Scientist: The target is a YokE-like PH domain-containing protein from a Bacillota bacterium.

Target sequence: MFALLEELNPHFAAALRRRVDLSELTIISLQLTPRQAVVVTNRSIYFFRQGILAMHTKVVPLGEVKLIRVAGTDLLLEGKKGRLGKMEFGSKKDFQGQVYKKLQGLIKDWTTGRA

Starting minibinder: DPVLNIKEWDWYVEFDDLLEEFLNYAKAGDVKGLKKLRKKLEKLKKKYKTNEKQKKLAKALEIMIDIGIAQ

Folding the sequences together gives this model.
């Protein structure tokens, strides 16, 4: 749990603050490479990437994730209509299992908690 | 910085790779590399449905590559 909360590069931290609701709780925060970060809250998965010309953000609501597949050192997020995103752990592959287990629990909670 | 949908995100990842290759080939004067890159850019254009901003970026890179090949 605590091992999954890394300090993000300032640009990514600022981008997260602009998008996250004050009531949203950060559960996973990982700087995967110098230019890529992933944040999982109790509501959504945020992807951040520093491109050459601009920083880019993608947000995947947890409720849209149907299944998580393990592919090498990656986690593939699959939704109803196809791939929603991918987490590439690379040299940080030791985080992959912990993230997988945590995400599975979060997705299950969304599924069972829906009215 | 706008929130990208999944297809836009994937396009920008691929486009940034091509732009980085361009900078490296152009700095080195590598005309063979630039010609190969030109083909990669045409493949990228066909792979995704793109918006006007993405089309303008791709056209700008196309022009820069063509200039580099001519020199």
């Amino acid at each position: 749990m605590f091992a999954l909360l890394e300090e993000l590069n300032p640009h990514f931290a600022a981008a997260l603050r602009r998008r996250v609701d004050l009531s949203e709780l950060t559960i996973i925060s990982l700087q995967l490479t110098p230019r890529q970060a992933v944040v999982v809250t109790n509501r959504s998965i945020y992807f951040f990437r520093q491109g050459i010309l601009a920083m880019h953000t993608k947000v995947v609501p947890l409720g849209e994730v149907k299944l998580i597949r393990v592919a090498g050192t990656d986690l593939l997020l699959e939704g109803k209509k196809g791939r929603l995103g991918k987490m590439e752990f690379g040299s940080k592959k030791d985080f992959q299992g912990q993230v997988y287990k945590k995400l599975q629990g979060l997705i299950k909670d969304w599924t069972t908690g829906r009215a | 910085d706008p929130v990208l949908n999944i297809k836009e995100w994937d396009w920008y990842v691929e486009f940034d790779d091509l732009l980085e290759e361009f900078l490296n080939y152009a700095k080195a004067g590598d005309v063979k590399g630039l010609k190969k890159l030109r083909k990669k850019l045409e493949k990228l254009k066909k792979k995704y449905k793109t918006n006007e901003k993405q089309k303008k970026l791709a056209k700008a890179l196309e022009i820069m590559i063509d200039i580099g090949i001519a020199q």

Colleague: All structures and effects on binding here are computed predictions, not laboratory measurements.

Scientist: What happens with the binder mutations D1Y and V13W?

Colleague: Predicted affinity decreases sharply, and no reliable binding arrangement emerges. In the starting binder, Asp1 in the N-terminal loop forms salt bridges with target Arg18 and Arg19, while Val13 in helix 1 rests against target Arg49. Tyrosine removes the charge and tryptophan adds much bulk, so either could be responsible. The start remains the working design.

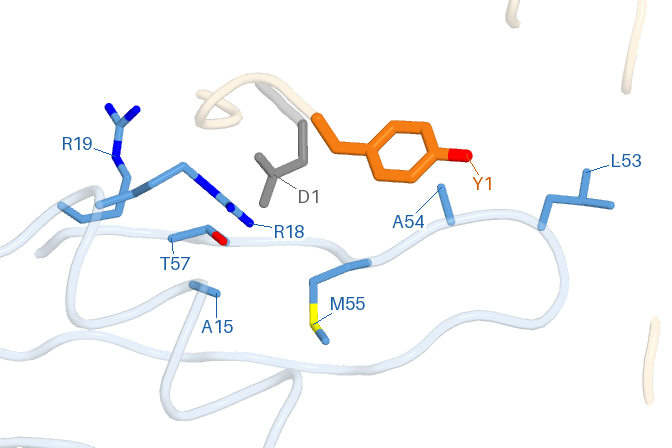
D1Y near target Arg18, Arg19 and Met55, with the old side chain gray, the new one orange and target residues blue. Throughout, dashed lines are the polar contacts of just the one model drawn; the discussion ignores those that don't recur across predictions.

Scientist: How about D1A, I6L, Y12L and L57F?

Colleague: This candidate is predicted to bind far more weakly, with no dependable placement on the target. Alanine again removes the charge facing the target arginines. The other mutations reshape existing contacts: binder Ile6 with target Leu84, binder Tyr12 with target His56, and binder Leu57, in helix 3, marginally with target Leu53. Their effects cannot be separated.

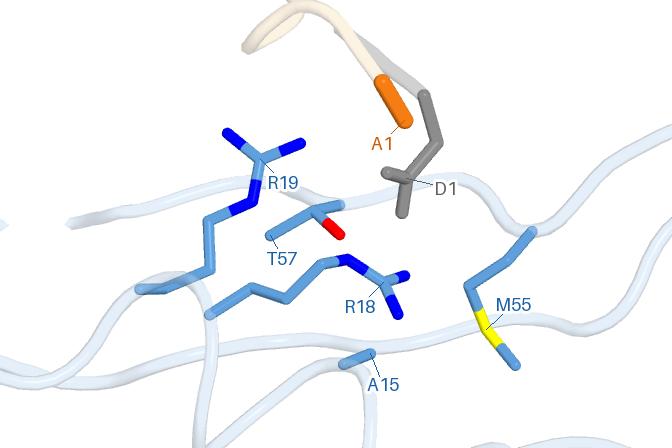
D1A beside target Arg18, Arg19 and Met55.

Scientist: What do W9T and D16Y do?

Colleague: They greatly decrease predicted affinity and leave the complex uncertain. Both sit in helix 1. The binder's Trp9 spreads its ring across the target strands, meeting Phe47, Phe48, Arg49, His56, Thr57 and Lys58, and its Asp16 pairs with target Arg49. Threonine is probably too small to cover that surface, and tyrosine cannot replace the salt bridge.

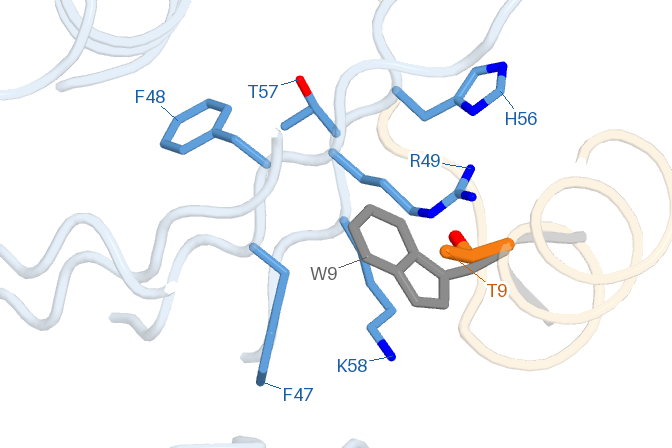
W9T overlaid on the earlier design's pose, with target Phe47, Arg49, His56 and Lys58.

Scientist: And L4H, Y12F, V13G and L19Q?

Colleague: Much weaker binding is predicted, without a trustworthy pose. Binder Leu4 and Tyr12 normally lie against target His56, and binder Leu19 meets the target's hydrophobic loop residues Ile52 and Leu53. Polar glutamine may suit that loop poorly, while glycine removes the side chain touching target Arg49 and could loosen helix 1.

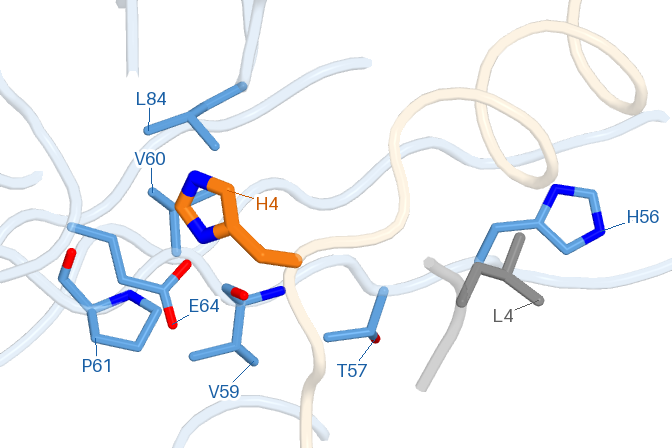
L4H laid onto the earlier design's pose, near target His56, Thr57 and Val59.

Scientist: What about L4F, I6E, F15A and L19V?

Colleague: Predicted affinity decreases. Binder Phe4 keeps leucine's contacts, including a backbone hydrogen bond to target Thr57. Binder Glu6 trades target Leu84 for a salt bridge with target Lys58 and contact with target Arg83. Binder Ala15 and Val19 no longer reach target Leu53, although binder Leu57 now leans on it. The new charge pair may not repay the lost hydrophobic contact.

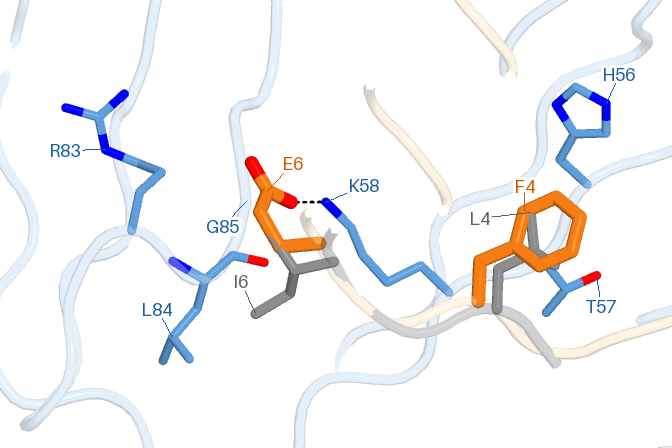
L4F and I6E with target His56, Thr57, Lys58, Arg83 and Leu84.

Scientist: How do I6V and D17N fare?

Colleague: The candidate is predicted to bind more tightly and becomes the working design. Binder Val6, in helix 1, still meets target Leu84 with a smaller hydrophobic side chain. Binder position 17 loses a negative charge but has no lasting target contact before or after. The contacts do not explain the gain or assign it to either mutation.

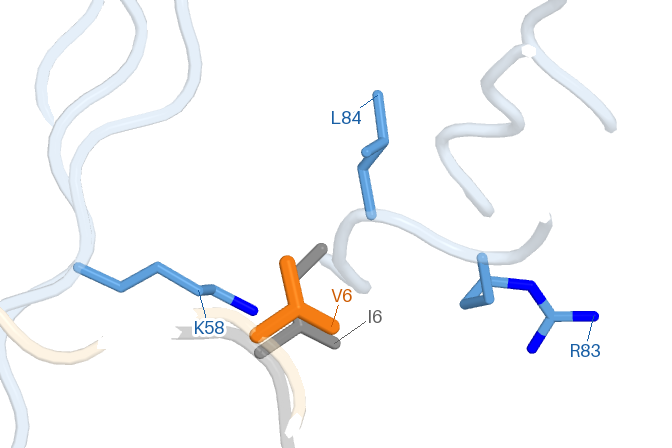
I6V beside target Lys58, Arg83 and Leu84.

Scientist: Suppose D1L and E52P are added to that?

Colleague: Weaker binding is predicted, so neither is kept. Binder Leu1 retains the backbone hydrogen bond to target Arg19 but loses the salt bridges with target Arg18 and Arg19, suggesting that the charge is useful. Binder position 52 stays off the interface, though proline could disturb helix 3.

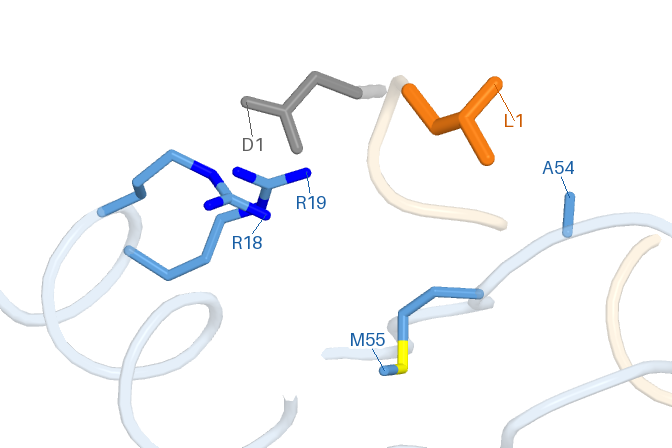
D1L with target Arg18, Arg19, Ala54 and Met55.

Scientist: What comes of V6T, W9F, K27E and D66E?

Colleague: A large decrease in predicted affinity. The smaller ring of binder Phe9 misses target Phe48, and binder Thr6 hydrogen-bonds to the backbone of target Leu84 in place of valine's nonpolar contact. Binder Asp16 also loses its salt bridge to target Arg49, which gains a hydrogen bond with binder Asn17. Binder positions 27 and 66 never consistently touch the target, so the interface changes seem the likelier cause.

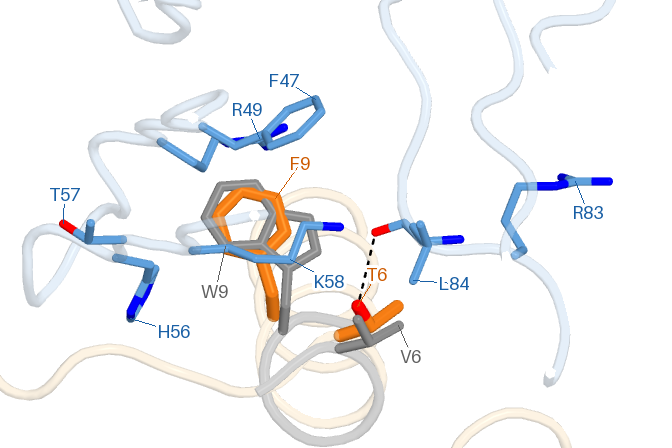
W9F and V6T among target Phe47, Arg49, His56, Lys58 and Leu84.

Scientist: And V3T, N5T, V31T and K40E?

Colleague: Predicted affinity increases, and all four join the working design. In the binder's loop, Thr3 resembles valine in shape and still lies against target Lys58 and Val59. It gives up contact with target Thr57, but its hydroxyl allows a hydrogen bond to target Arg19. Binder position 5 only grazes target Lys58 either way, and positions 31 and 40 in helix 2 make no stable contact. The hydrogen bond is a plausible contributor, though no candidate isolates it.

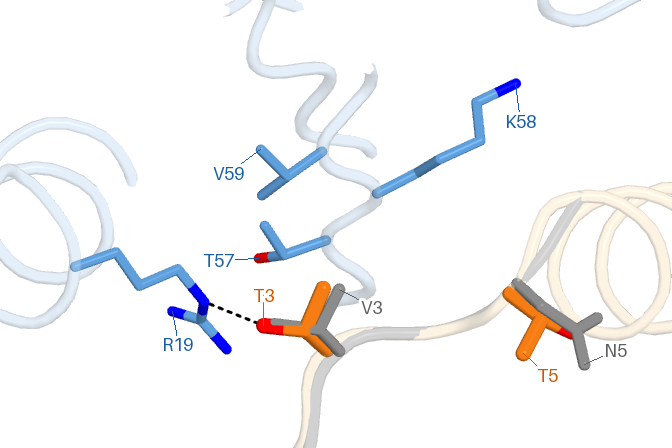
V3T and N5T alongside target Arg19, Thr57, Lys58 and Val59.

Scientist: What is the effect of P2A with E20R?

Colleague: Predicted affinity is essentially unchanged, and the working design stays. Binder position 2 brushes target Arg19 and Thr57 as either residue. Binder Arg20 makes fuller contact with target Ile52 than glutamate does, but brings positive charge near target Arg35 and Arg49. Packing and repulsion may offset each other.

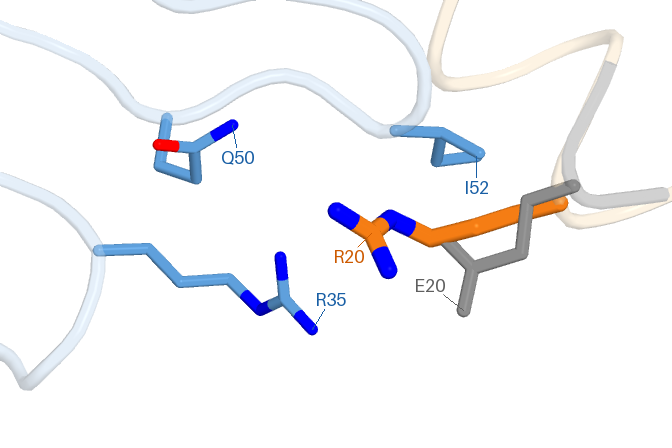
E20R near target Arg35, Gln50 and Ile52.

Scientist: How about V6L and D16I?

Colleague: This pair is predicted to bind much more weakly, and its position on the target is unresolved. Binder Asp16 lies against target Gly51 and Ile52 while pairing with target Arg49, a salt bridge isoleucine cannot make. Leucine may also fit less well where binder Val6 meets target Lys58 and Leu84.

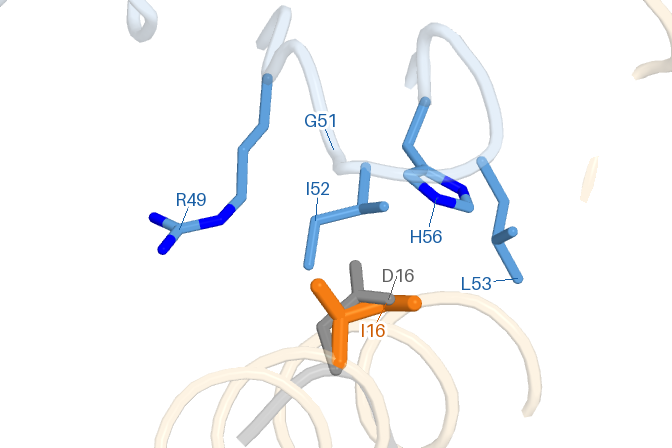
D16I with target Arg49, Gly51 and Ile52.

Scientist: What happens with D1N, L4V, F15I and L57I?

Colleague: Predicted affinity decreases. Binder Asn1 is close to aspartate in size but neutral, and loses the salt bridges to target Arg18 and Arg19, again pointing to charge. However, binder Thr3 also loses its hydrogen bond to target Arg19. Binder Val4 preserves the backbone pairing with target Thr57. The faint contact with target Leu53 disappears at binder position 15 and persists at 57.

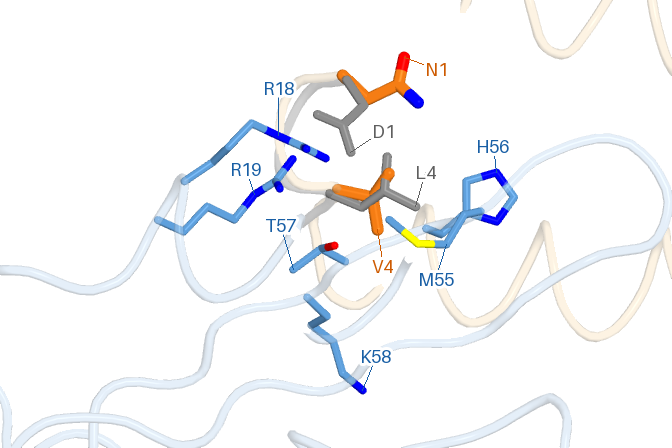
L4V and D1N beside target Arg18, Arg19, His56 and Thr57.

Scientist: And T5W with L19Y?

Colleague: Far weaker binding is expected, with no credible complex to inspect. Binder Thr5 only skims target Lys58, while binder Leu19 sits against target Ile52 and Leu53. Both mutations introduce large aromatic rings, and either might crowd its surroundings.

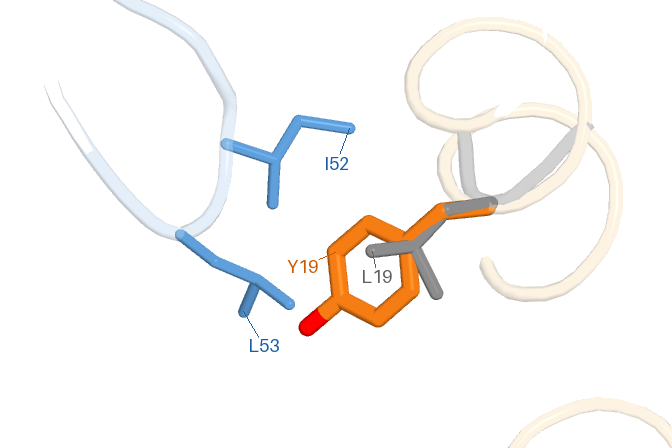
L19Y superimposed on the earlier design's pose, with target Ile52 and Leu53.

Scientist: What do T5V and V6I give?

Colleague: Predicted affinity decreases steeply, and the binder has no well-defined placement. Valine removes a hydroxyl near target Lys58, and isoleucine restores the starting residue beside target Leu84. The direction agrees with a preference for valine at binder position 6, but the starting design accommodates isoleucine, so the contacts do not explain so large a loss.

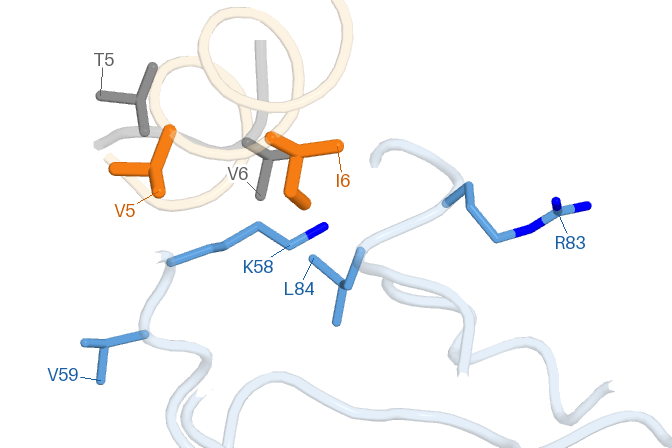
V6I and T5V near target Lys58, Val59, Arg83 and Leu84.

Scientist: How does the candidate with L4R and F15Y do?

Colleague: It is predicted to bind far more weakly, with no reliable bound structure. Binder Leu4 rests on target His56 and pairs its backbone with target Thr57; arginine there may be repelled by nearby target Arg19 and Lys58. Binder Phe15 hardly reaches target Leu53, so the added hydroxyl might instead upset the binder's own packing.

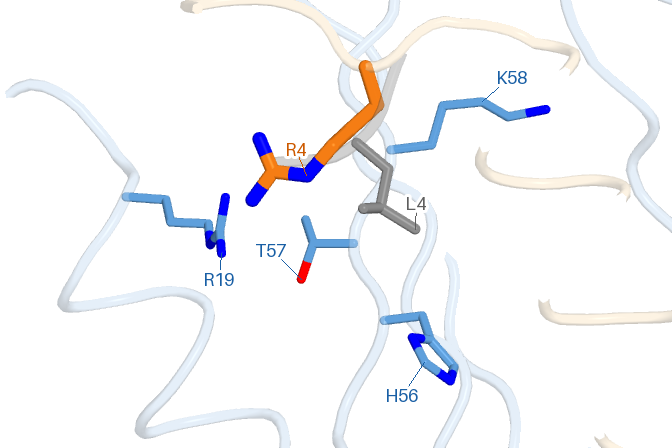
L4R with target Arg19, His56, Thr57 and Lys58.

Scientist: What about N24D and K53A?

Colleague: Predicted affinity holds about level, and neither is carried forward. These binder positions, in helices 1 and 3, have no persistent target contact before or after. Binder Pro2 gains a backbone hydrogen bond to target Arg19, without evident benefit.

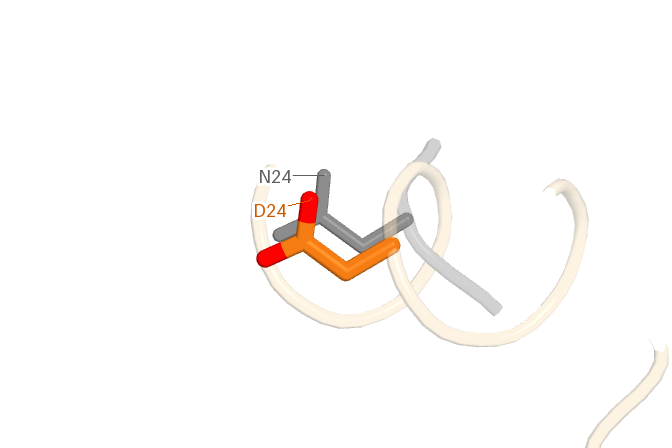
N24D, with no target residue close enough to be drawn.

Scientist: Which design is best overall?

Colleague: The working design carrying V3T, N5T, I6V, D17N, V31T and K40E. It is predicted to bind far more tightly than the start, with a confidently modelled interface.

Final sequence: DPTLTVKEWDWYVEFDNLLEEFLNYAKAGDTKGLKKLRKELEKLKKKYKTNEKQKKLAKALEIMIDIGIAQ

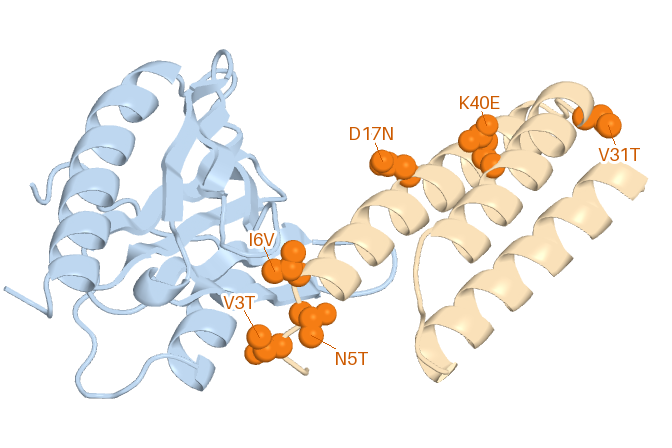
The whole final complex, with the target pale blue, the binder pale orange and side chains that differ from the start as orange spheres.

Scientist: So what does this target want from a binder?

Colleague: The predictions favor acidic side chains facing its arginines: binder Asp1 for target Arg18 and Arg19, and binder Asp16 for target Arg49. In the binder's loop, they favor a small hydrogen-bonding Thr3 near target Arg19, and Leu4 lying on target His56 with its backbone paired to target Thr57.

Along helix 1, the favored binder has a broad Trp9 ring across the target strands, compact Val6 against target Leu84, and aliphatic Leu19 against target Ile52 and Leu53. Its Tyr12 and Val13 add contact with target His56 and Arg49, respectively.

The predictions disfavor candidates that neutralize binder position 1 or 16, shrink Trp9, replace Leu19, put arginine at 4, or add bulky rings at 5 or 13. Because every candidate combines mutations, these preferences for individual positions remain inferences.